# Mutating a nanobody against a Flavobacterium helix-turn-helix regulator

The target was a helix-turn-helix transcriptional regulator from Flavobacterium.

Target sequence: MLFFRWWHFYCVKELDEIEIVKSVGNKVRETRILRGLSQATLSYDANIPKNQVGRIERGEISTSIITLFKICKALDIQIQELFI

Its site comprised a helical stretch (Asn26, Lys27, Arg29, Glu30, Ile33, Leu34, Arg35), a loop (Gly36, Leu37, Ser38) and part of the next helix (Thr41, Tyr44, Asp45). The binder was a nanobody, numbered here sequentially rather than by an antibody scheme.

Starting binder sequence: QVQLQESGGGLVQPGGSLTLSCAASGYTDSIITMGWFRQAPGKENEGVAAIVIADDYLTYADSVKGRFTISRDNAKDTVYLRMNSLKPEDTAIYYCASHTSDNRSGRGWNYWGQGTQVTVSS

This is the structural model for those sequences.
Amino acid sequence: MLFFRWWHFYCVKELDEIEIVKSVGNKVRETRILRGLSQATLSYDANIPKNQVGRIERGEISTSIITLFKICKALDIQIQELFI
Amino acid sequence: QVQLQESGGGLVQPGGSLTLSCAASGYTDSIITMGWFRQAPGKENEGVAAIVIADDYLTYADSVKGRFTISRDNAKDTVYLRMNSLKPEDTAIYYCASHTSDNRSGRGWNYWGQGTQVTVSS
């Protein structure tokens, strides 16, 4: 059973890196808007540079797992919600 | 100040359709985003759909994607929520809300309507 779950995660890696970055960015933007936050307010709450939220949302940069964790904490969501 | 008035709620059978309207009045030029929220009995308020006025960017909660459509008319002071394929789980009080440029906290939705009941039951 462990090999089946590990193989499932490896199949997700077949997605285009650009598509994954844009999909995560769009989920951040959707969640932020539904929470009623500006990009500036989210950057403040997540303790990340002011311009990075916008670039992440538009898929213009890939970012670290740590930065995504900070954003998710500020949005009060679990990090796996960015990948659904 | 902005005032919001919902209409169009009612009783509908599962699989049915309903369209909600939200008319905004007052300082409507201050509106950045309009959206719909719902609260079912015993549950927390949840965001359903929103539209960013400047560029018509649309967003939806995952639970309603493909079934609900948010739109606005050319007058820009009315938004709609067209709800298709309704389920008993969609039963809630639906609230129109706005996020405006005069929101000094920078957090959350600062103007709300009084709500309209949607009931999905056979």

All structures and outcomes below were computed and remain unverified by experiment. Each variant was made from the baseline, meaning the best design so far, and replaced it only if predicted to bind better.

## A50P

Binder Ala50, in CDR2, only grazed target Ile33 and Leu34. Per the model, binding after A50P fell far below the baseline. No reliable pose emerged. Proline lacks a backbone NH and restricts the chain, so it may have distorted the strand supporting CDR2.

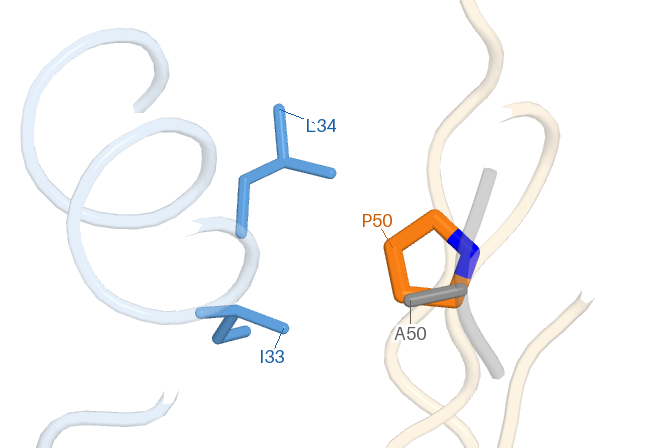
A50P beside target Ile33 and Leu34, with the old side chain gray, the new one orange and target residues blue. These views use one predicted model apiece and draw its polar contacts as dashes; a bond that most other predictions lack is treated as absent in the text.

## T59Y

Binder Thr59, in CDR2, rested against target Glu30, Ile33 and Leu34. T59Y made little predicted difference to complex formation and was not kept. Tyrosine reached Glu30 and Leu34 but not Ile33. Binder His99 gained contact with target Gly36, while binder Asp62 lost its salt bridge to target Lys27, changes that perhaps cancelled out.

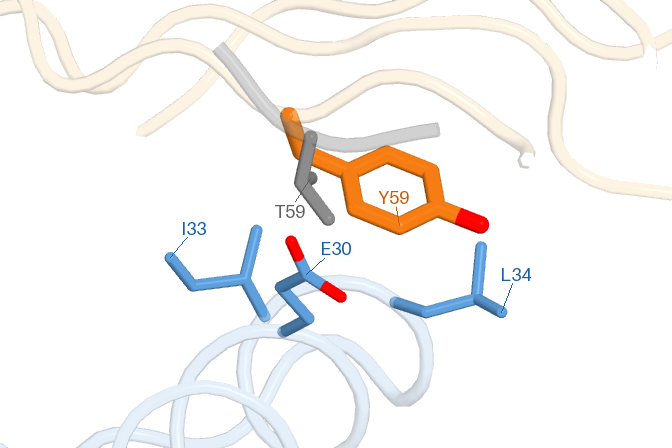
T59Y with target Glu30, Ile33 and Leu34.

## R107L

Binder Arg107, in CDR3, lay against target Leu37 and Thr41 and formed a salt bridge with Asp45. Swapping in R107L left a far weaker predicted binder, which the model could not place with confidence. Leucine can mimic arginine's hydrocarbon stem, but its lack of reach and charge probably mattered.

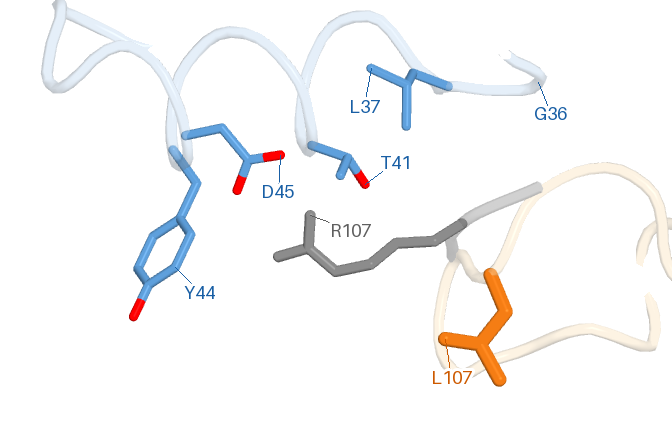
R107L laid onto the baseline pose, near target Leu37, Thr41 and Asp45.

## Y57N+G108R

Binder Tyr57, in CDR2, hydrogen-bonded to target Asn26 and covered Arg29 and Ile33. Binder Gly108, in CDR3, shared a backbone hydrogen bond with target Gly36. The binder bearing Y57N+G108R was predicted to stick far worse than the baseline. Its pose was uncertain, and either losing the ring or crowding the target loop could have been responsible.

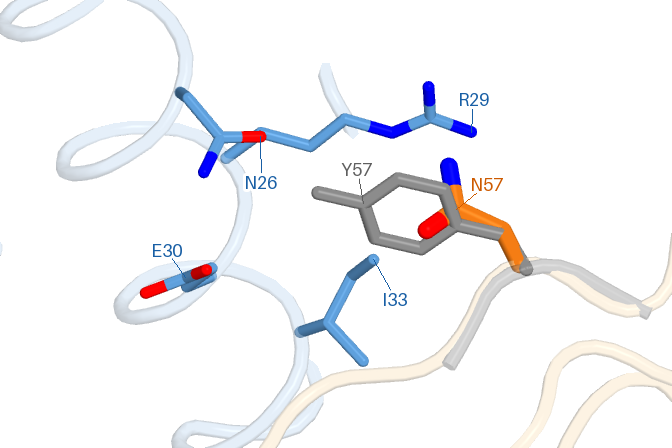
Y57N laid onto the baseline pose, near target Asn26, Arg29 and Ile33.

## Y57F+T59V

Each of these CDR2 mutations removed a hydroxyl. Binder Tyr57 had touched target Asn26, Arg29 and Ile33, and binder Thr59 had touched target Glu30, Ile33 and Leu34. Modelled binding after Y57F+T59V moved upward, and the pair entered the baseline.

Phe57 gave up the Asn26 hydrogen bond and lay against target Arg29, Glu30 and Ile33, while Val59 kept threonine's partners. Binder Lys65 lost its salt bridge to target Glu30. A less polar surface plausibly suited the helix's hydrophobic patch, though neither mutation was tested alone.

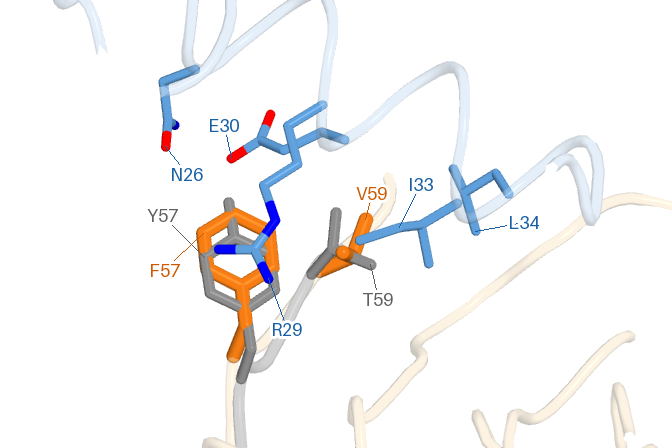
Y57F+T59V with target Asn26, Arg29, Glu30, Ile33 and Leu34.

## G108K

Binder Gly108 met target Gly36 backbone to backbone. The computed consequence of G108K was a large loss in binding, with no dependable pose. A long, positively charged side chain may have been hard to fit so close to the target loop and its neighboring Arg35.

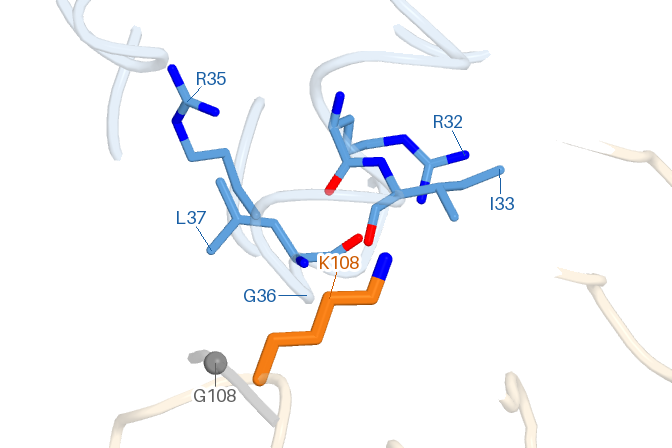
G108K laid onto the baseline pose, near target Arg35, Gly36 and Leu37.

## T33V+W109Y

Binder Thr33, in CDR1, brushed target Ile33. Binder Trp109, in CDR3, hydrogen-bonded to the backbone of target Leu34 and rested on Gly36. Introducing T33V+W109Y gave a stronger predicted binder, which became the baseline.

Val33 still made only light contact. Tyr109 bonded to the backbone of target Ile33 and lay against Leu34 and Gly36. Binder His99 gained packing and a hydrogen bond at target Gly36, and binder Lys65 recovered its salt bridge, although binder Gly106 lost a hydrogen bond to target Thr41. The smaller ring may have seated CDR3 better, but valine's share could not be separated.

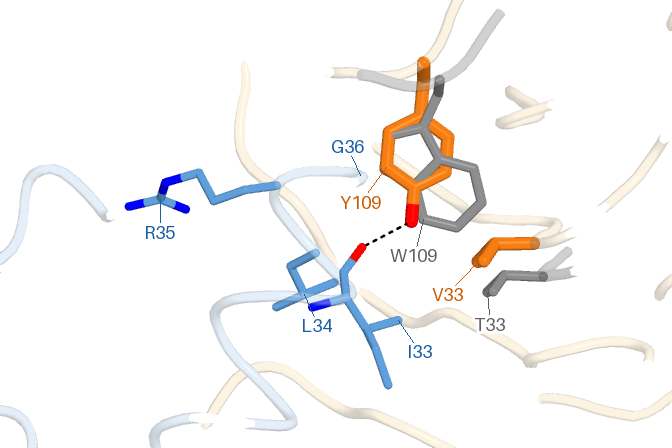
T33V+W109Y with target Ile33, Leu34, Arg35 and Gly36.

## A50I+F57Q

Binder Ala50 sat at the fringe of target Ile33 and Leu34, and binder Phe57 now leaned on target Arg29 and Ile33. With A50I+F57Q, the binder was expected to hold far less well than the baseline.

Ile50 packed against target Ile33 and Gln57 hydrogen-bonded to target Arg29, but binder Lys65 lost its salt bridge and binder His99 its hold on target Gly36. A polar bond was perhaps a poor exchange for ring packing, or isoleucine may have nudged the partners out of alignment.

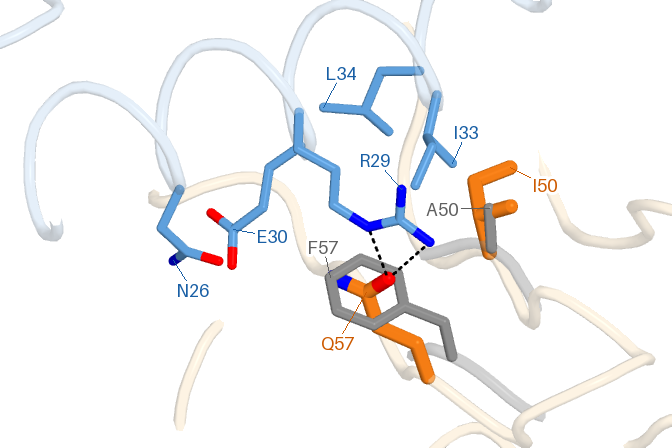
A50I+F57Q with target Arg29, Ile33 and Leu34.

## H99I

Binder His99, in CDR3, touched target Gly36 and hydrogen-bonded to its backbone. According to the model, binding rose after H99I, and the mutation was carried forward.

Ile99 kept the packing without the hydrogen bond, and the backbone of binder Gly106 gained bonds to target Ser38 and Thr41. Binder Phe57, Gly108 and Tyr109 lost contacts with target Ile33, Arg35 and Leu34, respectively. The benefit may have been indirect, with isoleucine settling CDR3 along the target loop.

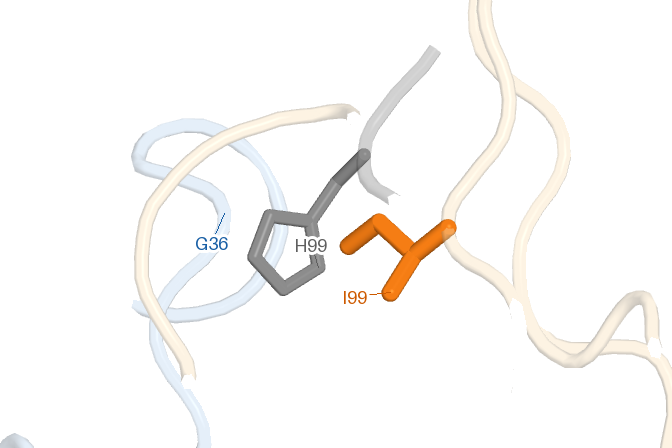
H99I with target Gly36.

## A50P+Y109R

Binder Ala50 lightly touched target Ile33 and Leu34, while binder Tyr109 bonded to the backbone of target Ile33 and covered Gly36. A50P+Y109R brought a large predicted loss in complex formation. No trustworthy pose remained. Proline alone had been similarly damaging, so this variant said little about arginine.

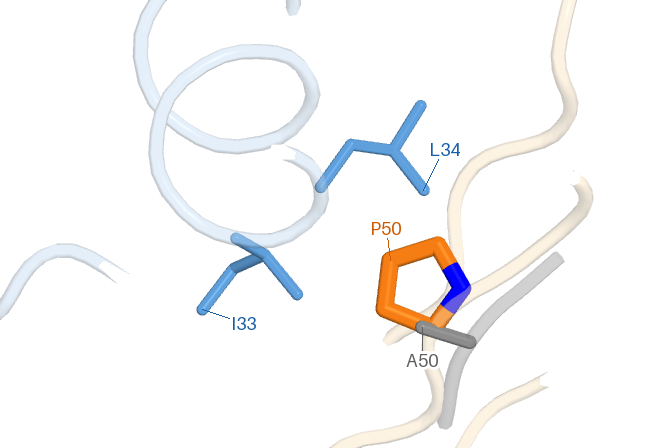
A50P laid onto the baseline pose, near target Ile33 and Leu34.

## A50W+G106H

Binder Ala50 scarcely reached the target helix, whereas the backbone of binder Gly106, in CDR3, bonded to target Ser38 and Thr41. Substituting A50W+G106H left a much weaker binder in the model, with no well-defined pose. Both mutations put rings in place of tiny residues, so crowding at either position was plausible.

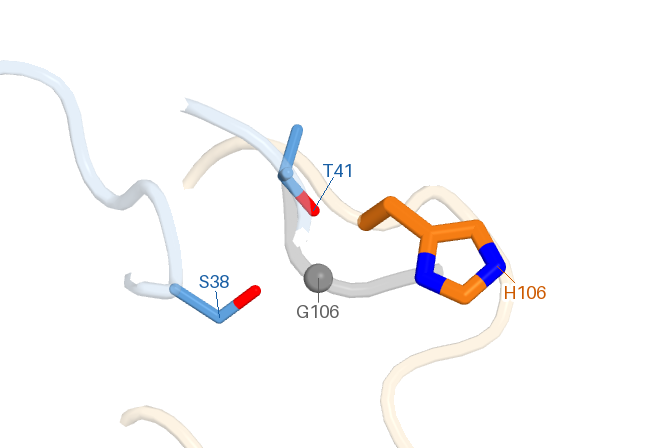
G106H with target Ser38 and Thr41.

## F57Y+Y109F

This pair added a hydroxyl to binder Phe57, which lay on target Arg29 and Glu30, and removed one from binder Tyr109, which bonded to the backbone of target Ile33. The F57Y+Y109F variant was predicted to stick worse than the baseline.

Tyr57 touched target Arg29 and Ile33 without regaining its bond to Asn26, and Phe109 kept only its contact with target Gly36. Both changes fit the idea that an interface hydroxyl needs a partner to repay its removal from water.

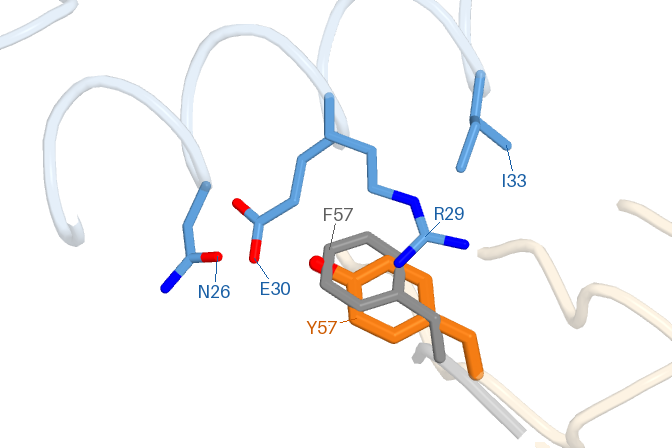
F57Y with target Asn26, Arg29, Glu30 and Ile33.

## R107K

Binder Arg107 stretched across target Leu37 and Thr41 to pair with Asp45. Computed binding after R107K moved downward. Lysine kept those interactions, and binder Phe57 even added contacts with target Asn26 and Ile33, so the contacts did not explain the loss. Arginine's broad guanidinium group may have offered better geometry.

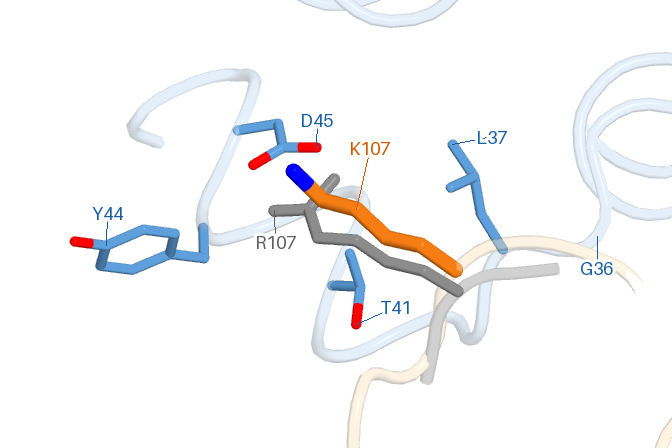
R107K with target Leu37, Thr41 and Asp45.

## V52D+R107I

Binder Val52, in CDR2, pressed against target Ile33, and binder Arg107 engaged target Leu37, Thr41 and Asp45. The modelled effect of V52D+R107I was a large loss in binding.

Asp52 formed a salt bridge with target Arg29, but Ile107 found no lasting contact. Binder Asp62 and Lys65 lost their salt bridges, and binder Gly106 its bond to target Ser38. The new charge pair apparently could not offset these losses.

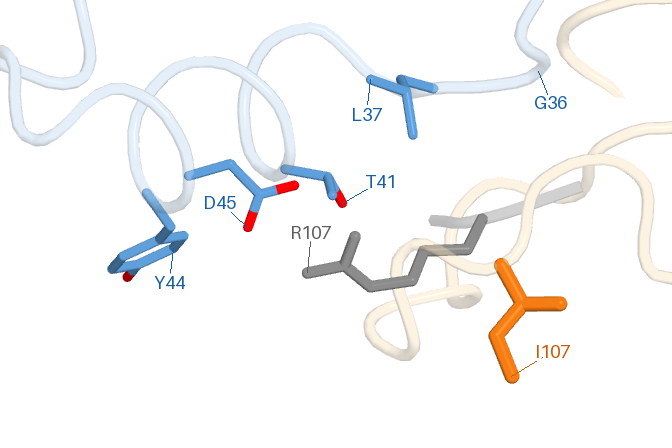
R107I with target Leu37, Thr41 and Asp45.

## S105N+G108Y

In CDR3, binder Ser105 skimmed target Thr41, and binder Gly108 bonded to target Gly36. Swapping in S105N+G108Y produced a weaker predicted binder. Both contacts survived, leaving the cause unclear, although a preference for glycine's small size or flexibility would fit every substitution at position 108.

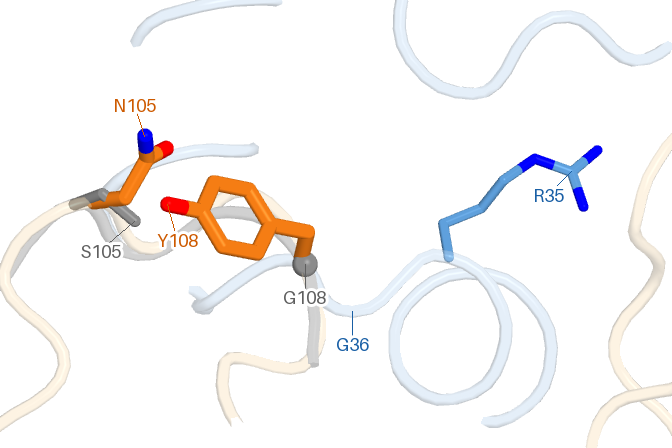
S105N+G108Y with target Arg35 and Gly36.

## V52L+Y109W

Binder Val52 and Tyr109 both met target Ile33, and the tyrosine also covered target Gly36. The binder carrying V52L+Y109W was expected to attach far less well than the baseline.

Leu52 still touched target Ile33. Trp109 packed there too and bonded to the backbones of target Ile33 and Leu34, but left Gly36. Tryptophan had been accommodated in the starting design, so enlarging both residues around the same spot may have been the difficulty.

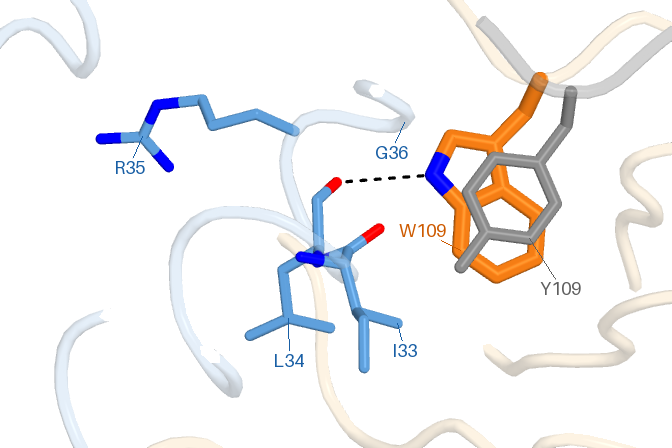
Y109W with target Ile33, Leu34 and Gly36.

## D55N+V59F

In CDR2, binder Asp55 formed a salt bridge with target Arg29, and binder Val59 nestled against target Glu30, Ile33 and Leu34. Per the model, binding declined after D55N+V59F.

Asn55 had no stable partner, while Phe59 lay on target Arg29, Glu30 and Ile33. The backbone of binder Tyr60 gained a bond to target Glu30, but binder Val52 and Phe57 lost their packing. The missing charge, displacement of neighbors by the ring, or both could have contributed.

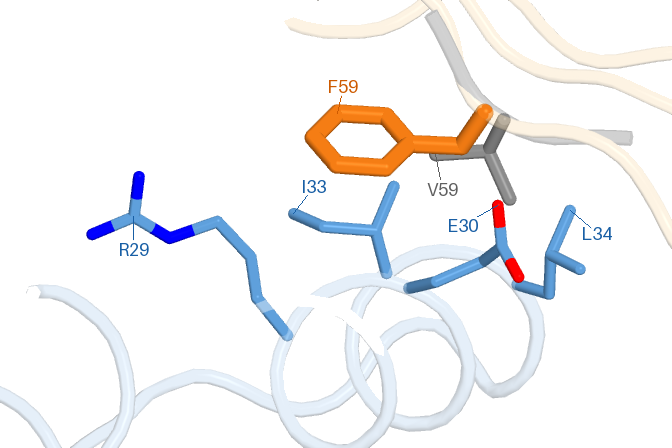
V59F with target Arg29, Glu30, Ile33 and Leu34.

## V33P+Y109A

Binder Val33 by now packed against target Ile33, and binder Tyr109 spanned target Ile33 and Gly36. The predicted consequence of V33P+Y109A was a large loss in complex formation. The model found no convincing pose. Alanine removed both ring and hydroxyl, and proline may have strained CDR1.

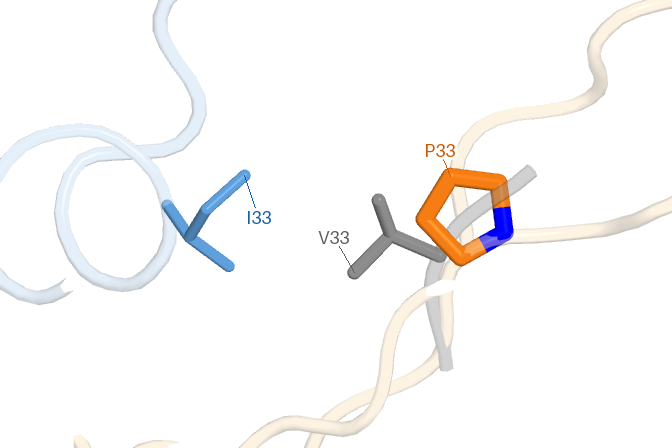
V33P laid onto the baseline pose, near target Ile33.

## The resulting design

The best design carried T33V+Y57F+T59V+H99I+W109Y. It was predicted to bind far better than the start, with moderate confidence in its modelled interface.

Final binder sequence: QVQLQESGGGLVQPGGSLTLSCAASGYTDSIIVMGWFRQAPGKENEGVAAIVIADDFLVYADSVKGRFTISRDNAKDTVYLRMNSLKPEDTAIYYCASITSDNRSGRGYNYWGQGTQVTVSS

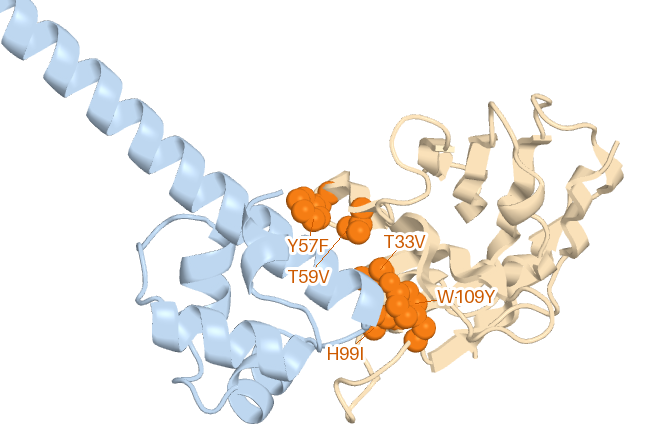
The final complex, with the target pale blue, the binder pale orange and side chains that differ from the start as orange spheres.

## What the predictions favored

Along the target helix around Ile33, the predictions favored a nonpolar binder surface, with compact valines at 33, 52 and 59 and phenylalanine at 57. Complementary charges bordered it: binder Asp55 paired with target Arg29, and framework Asp62 and Lys65 with target Lys27 and Glu30.

Around the target loop and the next helix, they favored isoleucine at binder position 99, glycines at 106 and 108 for close backbone bonding, and arginine at 107 to reach target Asp45. Tyrosine at 109 supplied both a ring against target Gly36 and a hydroxyl for the target backbone.

The predictions argued against proline at binder position 50, lysine at 108 and replacing Arg107, even with lysine. On the weaker evidence of paired mutations, they also disfavored bulk at 50, 52, 106 and 108, polar amides at 57, and losing Asp55 or Tyr109. Close fit appeared to matter more than adding hydrogen bonds or salt bridges.